# Reading a Binding Interface: A Minibinder Against a Sporocytophaga Lipoprotein

The target is a putative lipoprotein from Sporocytophaga, and the sequence shown may be only one domain of it. The binder is a minibinder of 92 residues. Nothing here was measured in a laboratory: structures and outcomes alike are computed by a structure prediction model.

Target sequence: MACSKPEKKELSISDFETKIKSDMDYYSMVETFGKPSKDIGRGIHIYVYELKDSTKMLVGFTDKVLYAKQINRKEEIVKDLLVGN

Starting design: QSLAEIRKALRRLSKGRKPVTIEVEIEELYYMTKMVKEAKDKEEAREIYNRIIDLAEEVLEELEGEEDEEFRRLVENLIEEFVNEAYEVVRQ

Predicted starting complex, target first:
Amino acid sequence: MACSKPEKKELSISDFETKIKSDMDYYSMVETFGKPSKDIGRGIHIYVYELKDSTKMLVGFTDKVLYAKQINRKEEIVKDLLVGN
Amino acid sequence: QSLAEIRKALRRLSKGRKPVTIEVEIEELYYMTKMVKEAKDKEEAREIYNRIIDLAEEVLEELEGEEDEEFRRLVENLIEEFVNEAYEVVRQ
């Protein structure tokens, strides 16, 4: 099969707002959101997802989801999703 | 000190900026310190401690360019606290 042009993932902030949970393990996270673009963590995992609006989702992770932060192009935190969990 | 309090302090001292890099790194150190305390054995605790030291040194290097002394002091104090807490676990 001929390779087609890569497409952006169709992940939005709404997908994370409605589906992310602090109990999710890696398998559940990948089943829900797909594989992250990369891991920038140096002691824990910090998984990065590219969003449709050109922001990024940083997901802090050990054996489960610890936090999820939406970061804009200026590297500012736009939204914290698991605050108070 | 809770993570929520740490986040609040870092964001207050950012003075209208939200420095993702430092906040993310401090949170990393926070969780690694918990991991040291919950390590299954001393070998695992020591491995995590070594990673805490490596990351702490990187953060301190990043602070060399920071002009806000109050912000630098907050971050340095947090790092010292995390390193001391982890050290107490591995020295036992």

The target's site is mixed. Its strands offer greasy Ile46, Leu58, Leu66, Tyr67 and Ile71 beside charged Lys69 and Asp80. Its loops add Gly41, Arg42, Gly43, Ile44, Thr62, Glu75, Glu76 and Ile77. The binder meets this surface mostly with helix 2, helped by helices 1 and 3. Every mutation below is in the binder, and each candidate is compared with the incumbent, the best design so far. The starting design is the first incumbent.

## 1. Candidate R11K, E25V, M32F

What happens when Arg11 on helix 1 and Glu25 and Met32 on helix 2 change together?

Result: The trio is computed to be strongly unfavorable, and the incumbent stays. In the incumbent, Arg11 forms a salt bridge with target Asp80, Glu25 forms one with target Arg42, and Met32 packs against target Gly43. The candidate's placement is too uncertain to read new contacts. E25V removes a negative charge facing Arg42, which may contribute, but the three effects cannot be separated.

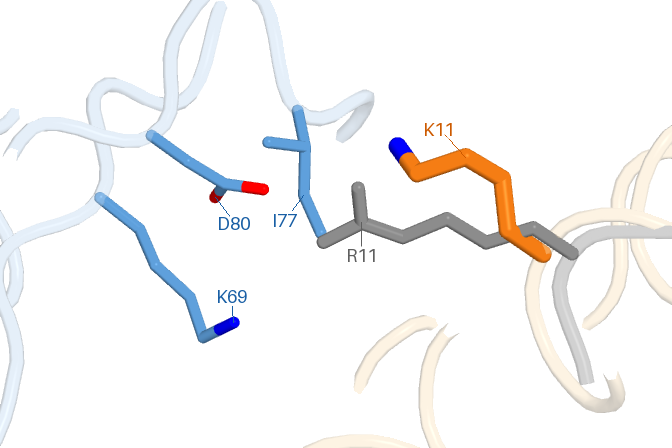
R11K with the variant laid onto the earlier design's pose, near target Lys69, Ile77 and Asp80; the old side chain is gray, the new one orange and the target's residues blue. Here and below, any dashes link polar atoms that lie close in one sampled model; the text counts only contacts that most of the models share.

## 2. Candidate R7M, K18R, E28Q

Can the binder take mutations on helix 1 (R7M), in the following loop (K18R) and on helix 2 (E28Q)?

Result: This is a much poorer predicted binder, so the incumbent is kept. Arg7 had only a like-charged neighbor, target Lys69, and Met7 makes no lasting contact. Glu28 had hydrogen-bonded to the backbone of target Arg42, Gly43 and Ile44; Gln28 keeps the first two bonds but loses the third, along with packing on Gly41 and Arg42. That weaker grip may matter, though no single mutation can be blamed.

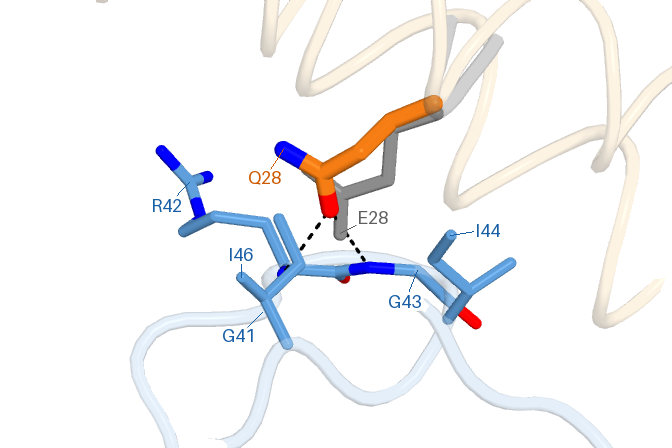
E28Q beside target Gly41, Arg42, Gly43, Ile44 and Ile46.

## 3. Candidate R11W

Would a large aromatic side chain serve in place of Arg11 on helix 1?

Result: No; the mutation is computed to be highly unfavorable, and the incumbent remains. Arg11 pairs with target Asp80, despite having like-charged Lys69 nearby. Trp11 finds no lasting target contact. Tryptophan has no positive charge to offer Asp80, the likely reason for the loss.

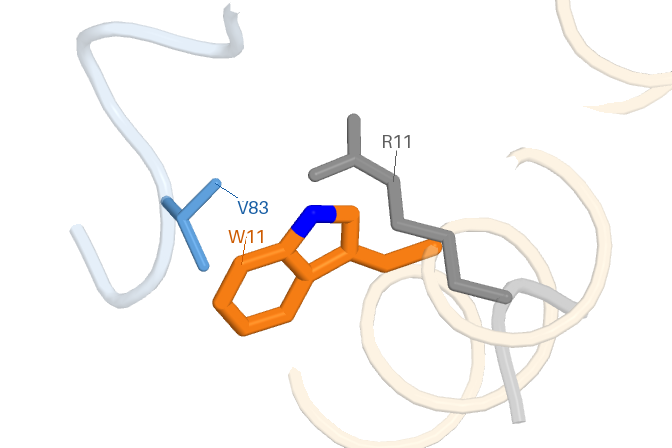
R11W with the old binder laid onto the new pose, near target Val83.

## 4. Candidate K18R

What does exchanging one positive side chain for another do at position 18, in the loop before helix 2?

Result: The mutation is computed to be neutral, and it is not carried forward. Lys18 grazes target Glu75; Arg18 grazes Glu75 and Glu76. Both side chains are positive and both contacts are slight, which probably explains the even outcome.

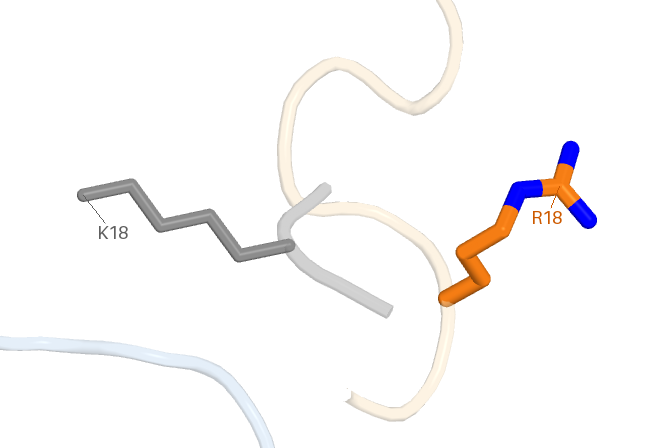
K18R with the old binder laid onto the new pose; no target residue is close enough to be drawn.

## 5. Candidate E27R

What if the charge of Glu27, on helix 2, is reversed?

Result: A much poorer predicted binder results, leaving the incumbent in place. Glu27 forms a salt bridge with target Lys69. Arginine would set positive against positive there, a plausible cause of the loss, although the new placement is too uncertain to show what Arg27 touches.

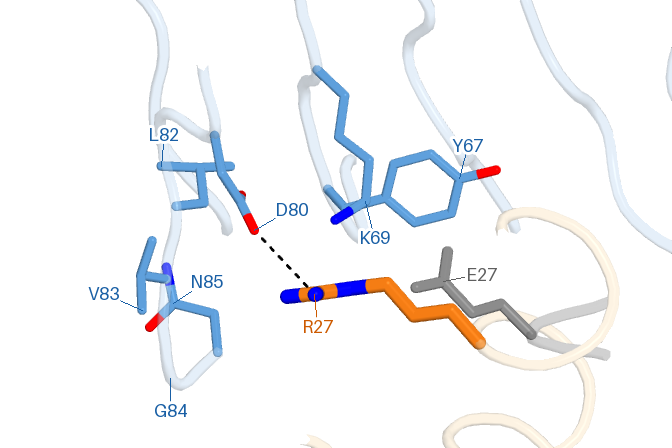
E27R near target Tyr67, Lys69, Asp80, Leu82, Val83, Gly84 and Asn85.

## 6. Candidate Y31F, M32R, E58R

How does the design respond to Y31F and M32R on helix 2 combined with E58R on helix 3?

Result: The combination is computed to be very unfavorable, and the incumbent holds. Tyr31 had packed on target Ile44, Leu66 and Tyr67, Met32 on Gly43, while Glu58 had a salt bridge with Arg42. E58R puts like charges together at Arg42, a possible contributor. With no dependable pose, the contacts cannot apportion the damage.

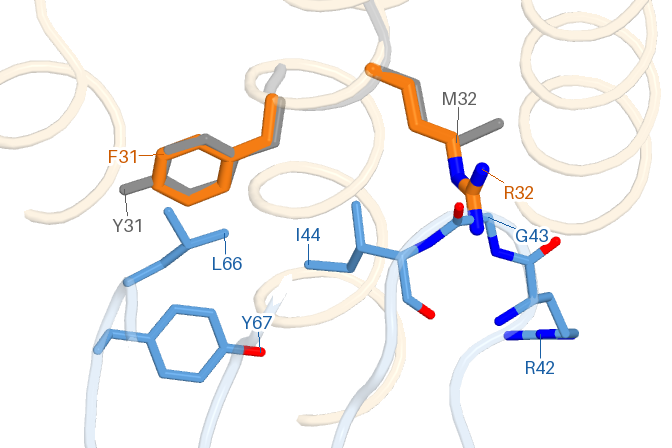
Y31F and M32R with the variant laid onto the earlier design's pose, near target Arg42, Gly43, Ile44, Leu66 and Tyr67.

## 7. Candidate E27G, Y31L, E58D

Do smaller side chains work at Glu27 and Tyr31 on helix 2 and Glu58 on helix 3?

Result: Together they make a much poorer predicted binder; the incumbent is unchanged. E27G deletes the charge that pairs with target Lys69, probably part of the problem. Y31L remains greasy but loses the aromatic ring, and E58D keeps its charge on a shorter side chain. The model gives no reliable placement, so their shares stay unknown.

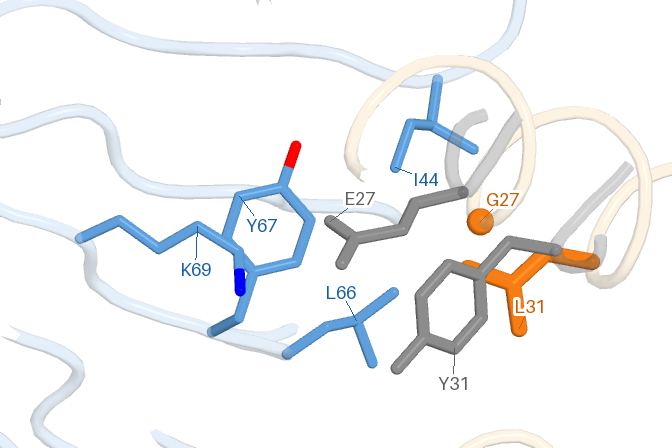
Y31L and E27G near target Ile44, Leu66, Tyr67 and Lys69.

## 8. Candidate E27Q

Is a neutral side chain of nearly the same size enough at position 27?

Result: It is not; the mutation is computed to be strongly unfavorable, and the incumbent stands. Gln27 still hydrogen-bonds to target Lys69 and packs on Tyr67, yet the salt bridge is gone. Since size and polarity are largely preserved, the missing negative charge is the likeliest explanation.

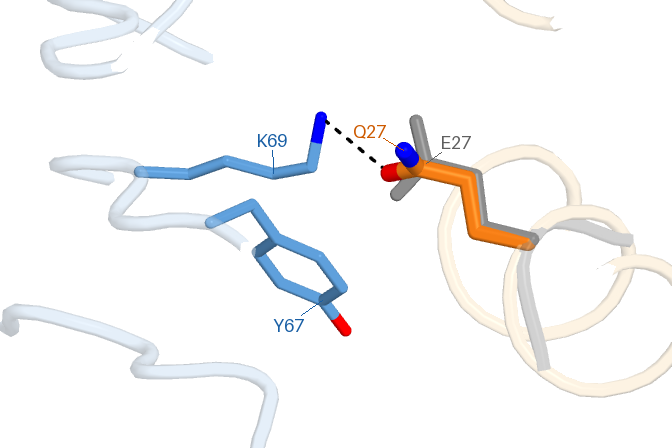
E27Q beside target Tyr67 and Lys69.

## 9. Candidate K18R, V24Y, M32R

What follows from changing the loop residue Lys18 together with Val24 and Met32 on helix 2?

Result: The predicted binder is far poorer, and none of the three is adopted. K18R was neutral alone on this same incumbent, so suspicion shifts to V24Y, M32R or the combination. Val24 only brushes target Ile46, Leu58 and Tyr67, and a much bulkier tyrosine may not fit there. The uncertain pose leaves this unsettled.

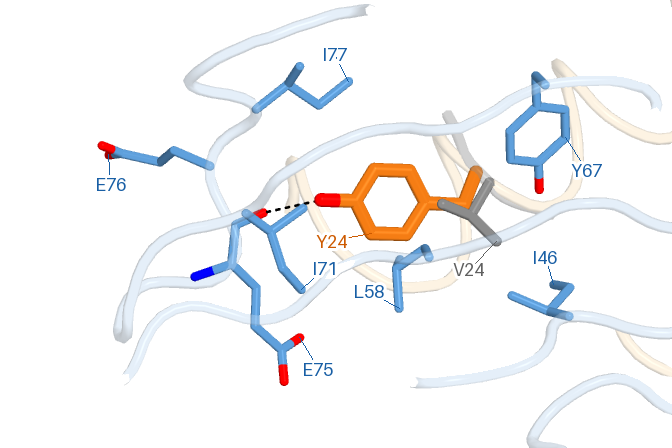
V24Y near target Ile46, Leu58, Tyr67, Ile71, Glu75, Glu76 and Ile77.

## 10. Candidate V20A

Does trimming Val20, at the start of helix 2, cost anything?

Result: The change is computed to be neutral, and the incumbent keeps its valine. Val20 packs on target Ile71, Glu75, Glu76 and Ile77. Ala20 still packs on the two isoleucines, and its backbone hydrogen-bonds to the backbone of Glu75. The smaller side chain remains greasy, which may be enough here.

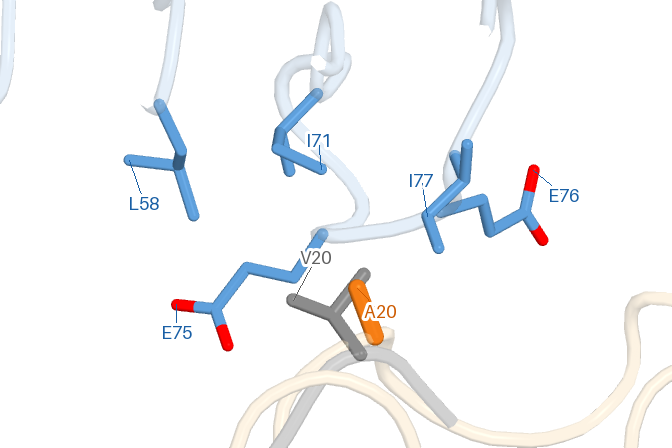
V20A near target Leu58, Ile71, Glu75, Glu76 and Ile77.

## 11. Candidate R11A

What if Arg11 on helix 1 is cut back to a small, uncharged side chain?

Result: This yields a much poorer predicted binder, so the incumbent persists. The salt bridge with target Asp80 disappears, and Ala11 makes no lasting contact. As with R11W, loss of the positive charge is the probable cause.

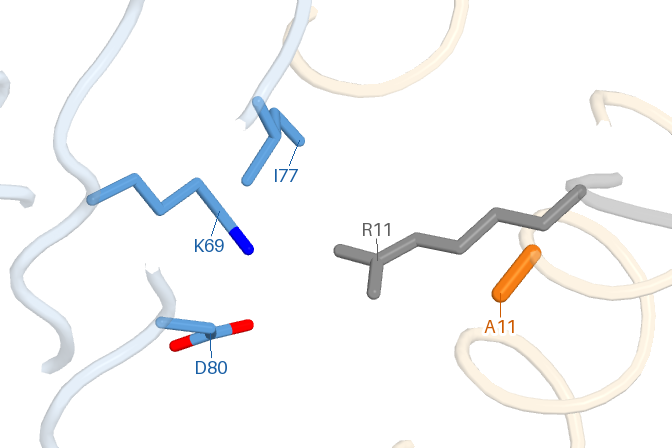
R11A near target Lys69, Ile77 and Asp80.

## 12. Candidate K18R, Y31R, E62Q

How do mutations in the loop (K18R), on helix 2 (Y31R) and on helix 3 (E62Q) play out together?

Result: They are computed to be highly unfavorable, and the incumbent is retained. K18R was neutral alone, and Glu62 had no lasting target contact. Tyr31, however, packs on target Ile44, Leu66 and Tyr67, where a charged arginine suits the greasy surroundings poorly. That makes Y31R the leading suspect, not a proven one, as the pose is unreliable.

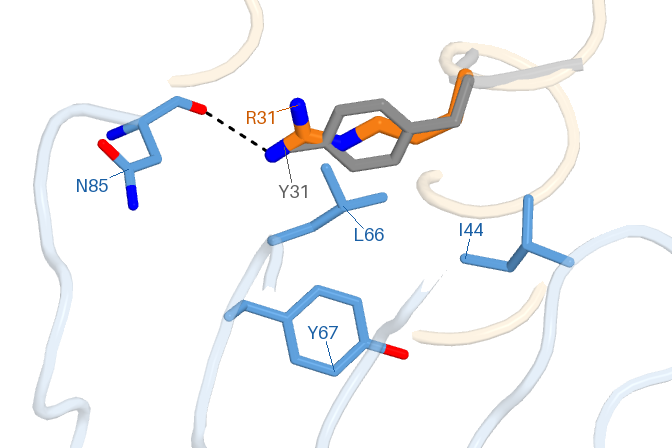
Y31R near target Ile44, Leu66, Tyr67 and Asn85.

## 13. Candidate R11N, E28R, E58K

What becomes of the interface when Arg11, Glu28 and Glu58, one on each helix, all change charge?

Result: A far poorer predicted binder emerges, and the incumbent continues. R11N gives up the positive charge facing target Asp80, while E28R and E58K place positive charges near target Arg42. Such charge mismatches probably hurt, but no new contacts can be trusted and no single mutation is isolated.

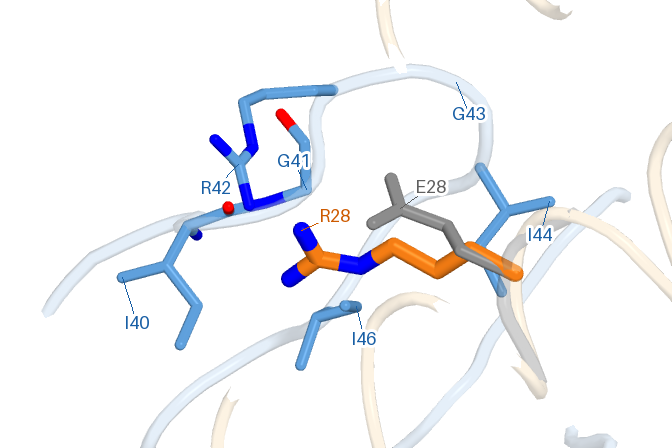
E28R with the variant laid onto the earlier design's pose, near target Ile40, Gly41, Arg42, Gly43, Ile44 and Ile46.

## 14. Candidate V20A, T21K, R51K

What if V20A returns, now with T21K on helix 2 and R51K on helix 3?

Result: The trio is computed to be favorable and becomes the new incumbent. Ala20 packs on target Ile71, Glu76 and Ile77, with a backbone hydrogen bond to Glu75. Lys18 gains a backbone hydrogen bond with Ile77, and Val24 now packs on Lys69. Lys21 lies near like-charged Arg42, and Lys51 only grazes Arg42, as Arg51 did. V20A was neutral alone, so the gain rests on another mutation or the combination; the contacts do not say which.

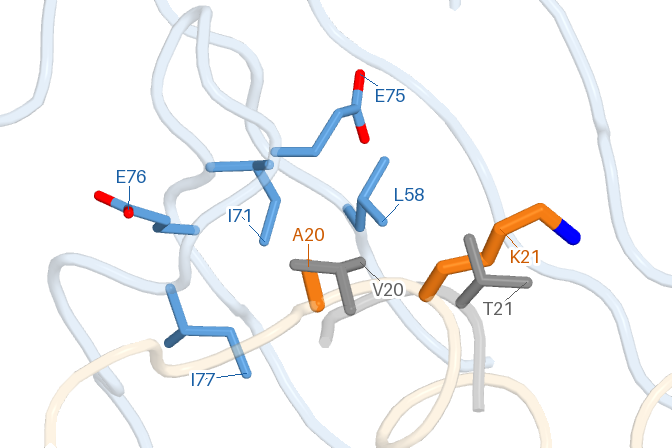
V20A and T21K near target Leu58, Ile71, Glu75, Glu76 and Ile77.

## 15. Candidate E28W

Can tryptophan replace Glu28 on helix 2 of the new incumbent?

Result: It makes a much poorer predicted binder, and the incumbent survives. Glu28 packs on target Gly41, Arg42 and Ile44 and hydrogen-bonds to the backbone of Arg42, Gly43 and Ile44. Tryptophan is bulkier and lacks the negative charge, so it probably cannot replace that role. Its own placement is unclear.

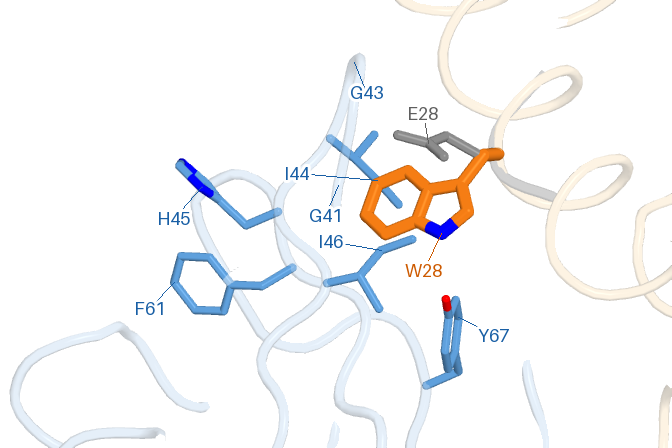
E28W with the variant laid onto the earlier design's pose, near target Gly41, Gly43, Ile44, His45, Ile46, Phe61 and Tyr67.

## 16. Candidate K18R

Does K18R behave the same on the incumbent carrying Ala20, Lys21 and Lys51?

Result: This time it is a better predicted binder, and it becomes the incumbent. Arg18 keeps the backbone hydrogen bond with target Ile77, packs on that residue and gains a salt bridge with Asp80, despite like-charged Lys69 nearby. Leu55 also packs on Arg42, while Val24 loses its packing on Lys69 and Glu25 its salt bridge with Arg42. The new Asp80 pairing probably helps outweigh those losses.

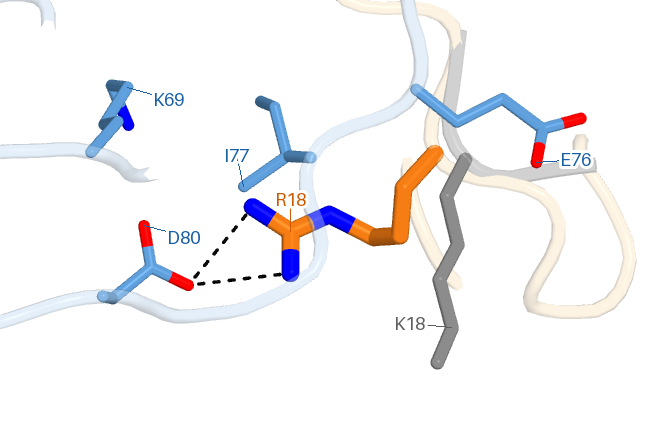
K18R near target Lys69, Glu76, Ile77 and Asp80.

## The overall best

The last incumbent is the overall best: the starting design plus K18R, V20A, T21K and R51K. It is a far better predicted binder than the start, with a confidently modelled interface.

Final design: QSLAEIRKALRRLSKGRRPAKIEVEIEELYYMTKMVKEAKDKEEAREIYNKIIDLAEEVLEELEGEEDEEFRRLVENLIEEFVNEAYEVVRQ

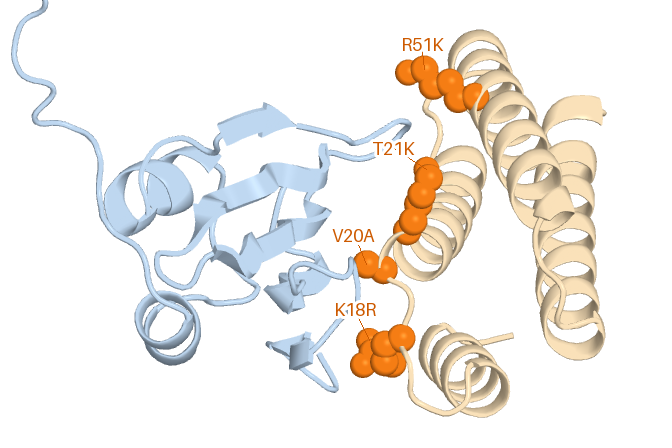
The whole final complex, with the target pale blue, the binder pale orange, and side chains that differ from the start as orange spheres.

## What this target wants from a binder

The predictions favor matching charges first. Position 27 needs a negative side chain for target Lys69: glutamine and arginine each fail alone. Position 11 needs a positive one for Asp80, since tryptophan and alanine fail alone; whether lysine would do is unresolved, as it was tried only in a group.

Glutamate is also favored at position 28, where it grips the backbone of the target's Arg42 to Ile44 loop. Tryptophan fails there alone; glutamine and arginine fared badly only within groups. Keeping Glu58 opposite Arg42, Tyr31 on the greasy patch and Met32 by Gly43 is prudent, but their replacements were never tested singly.

Near Ile71 and Ile77, a small greasy residue at position 20 is enough. Arginine at position 18 is favored in the final setting, though it was neutral in the original one: a mutation's value depends on its background, so a neutral result can merit a second look. Above all, avoid removing or reversing the charges that face Lys69 and Asp80.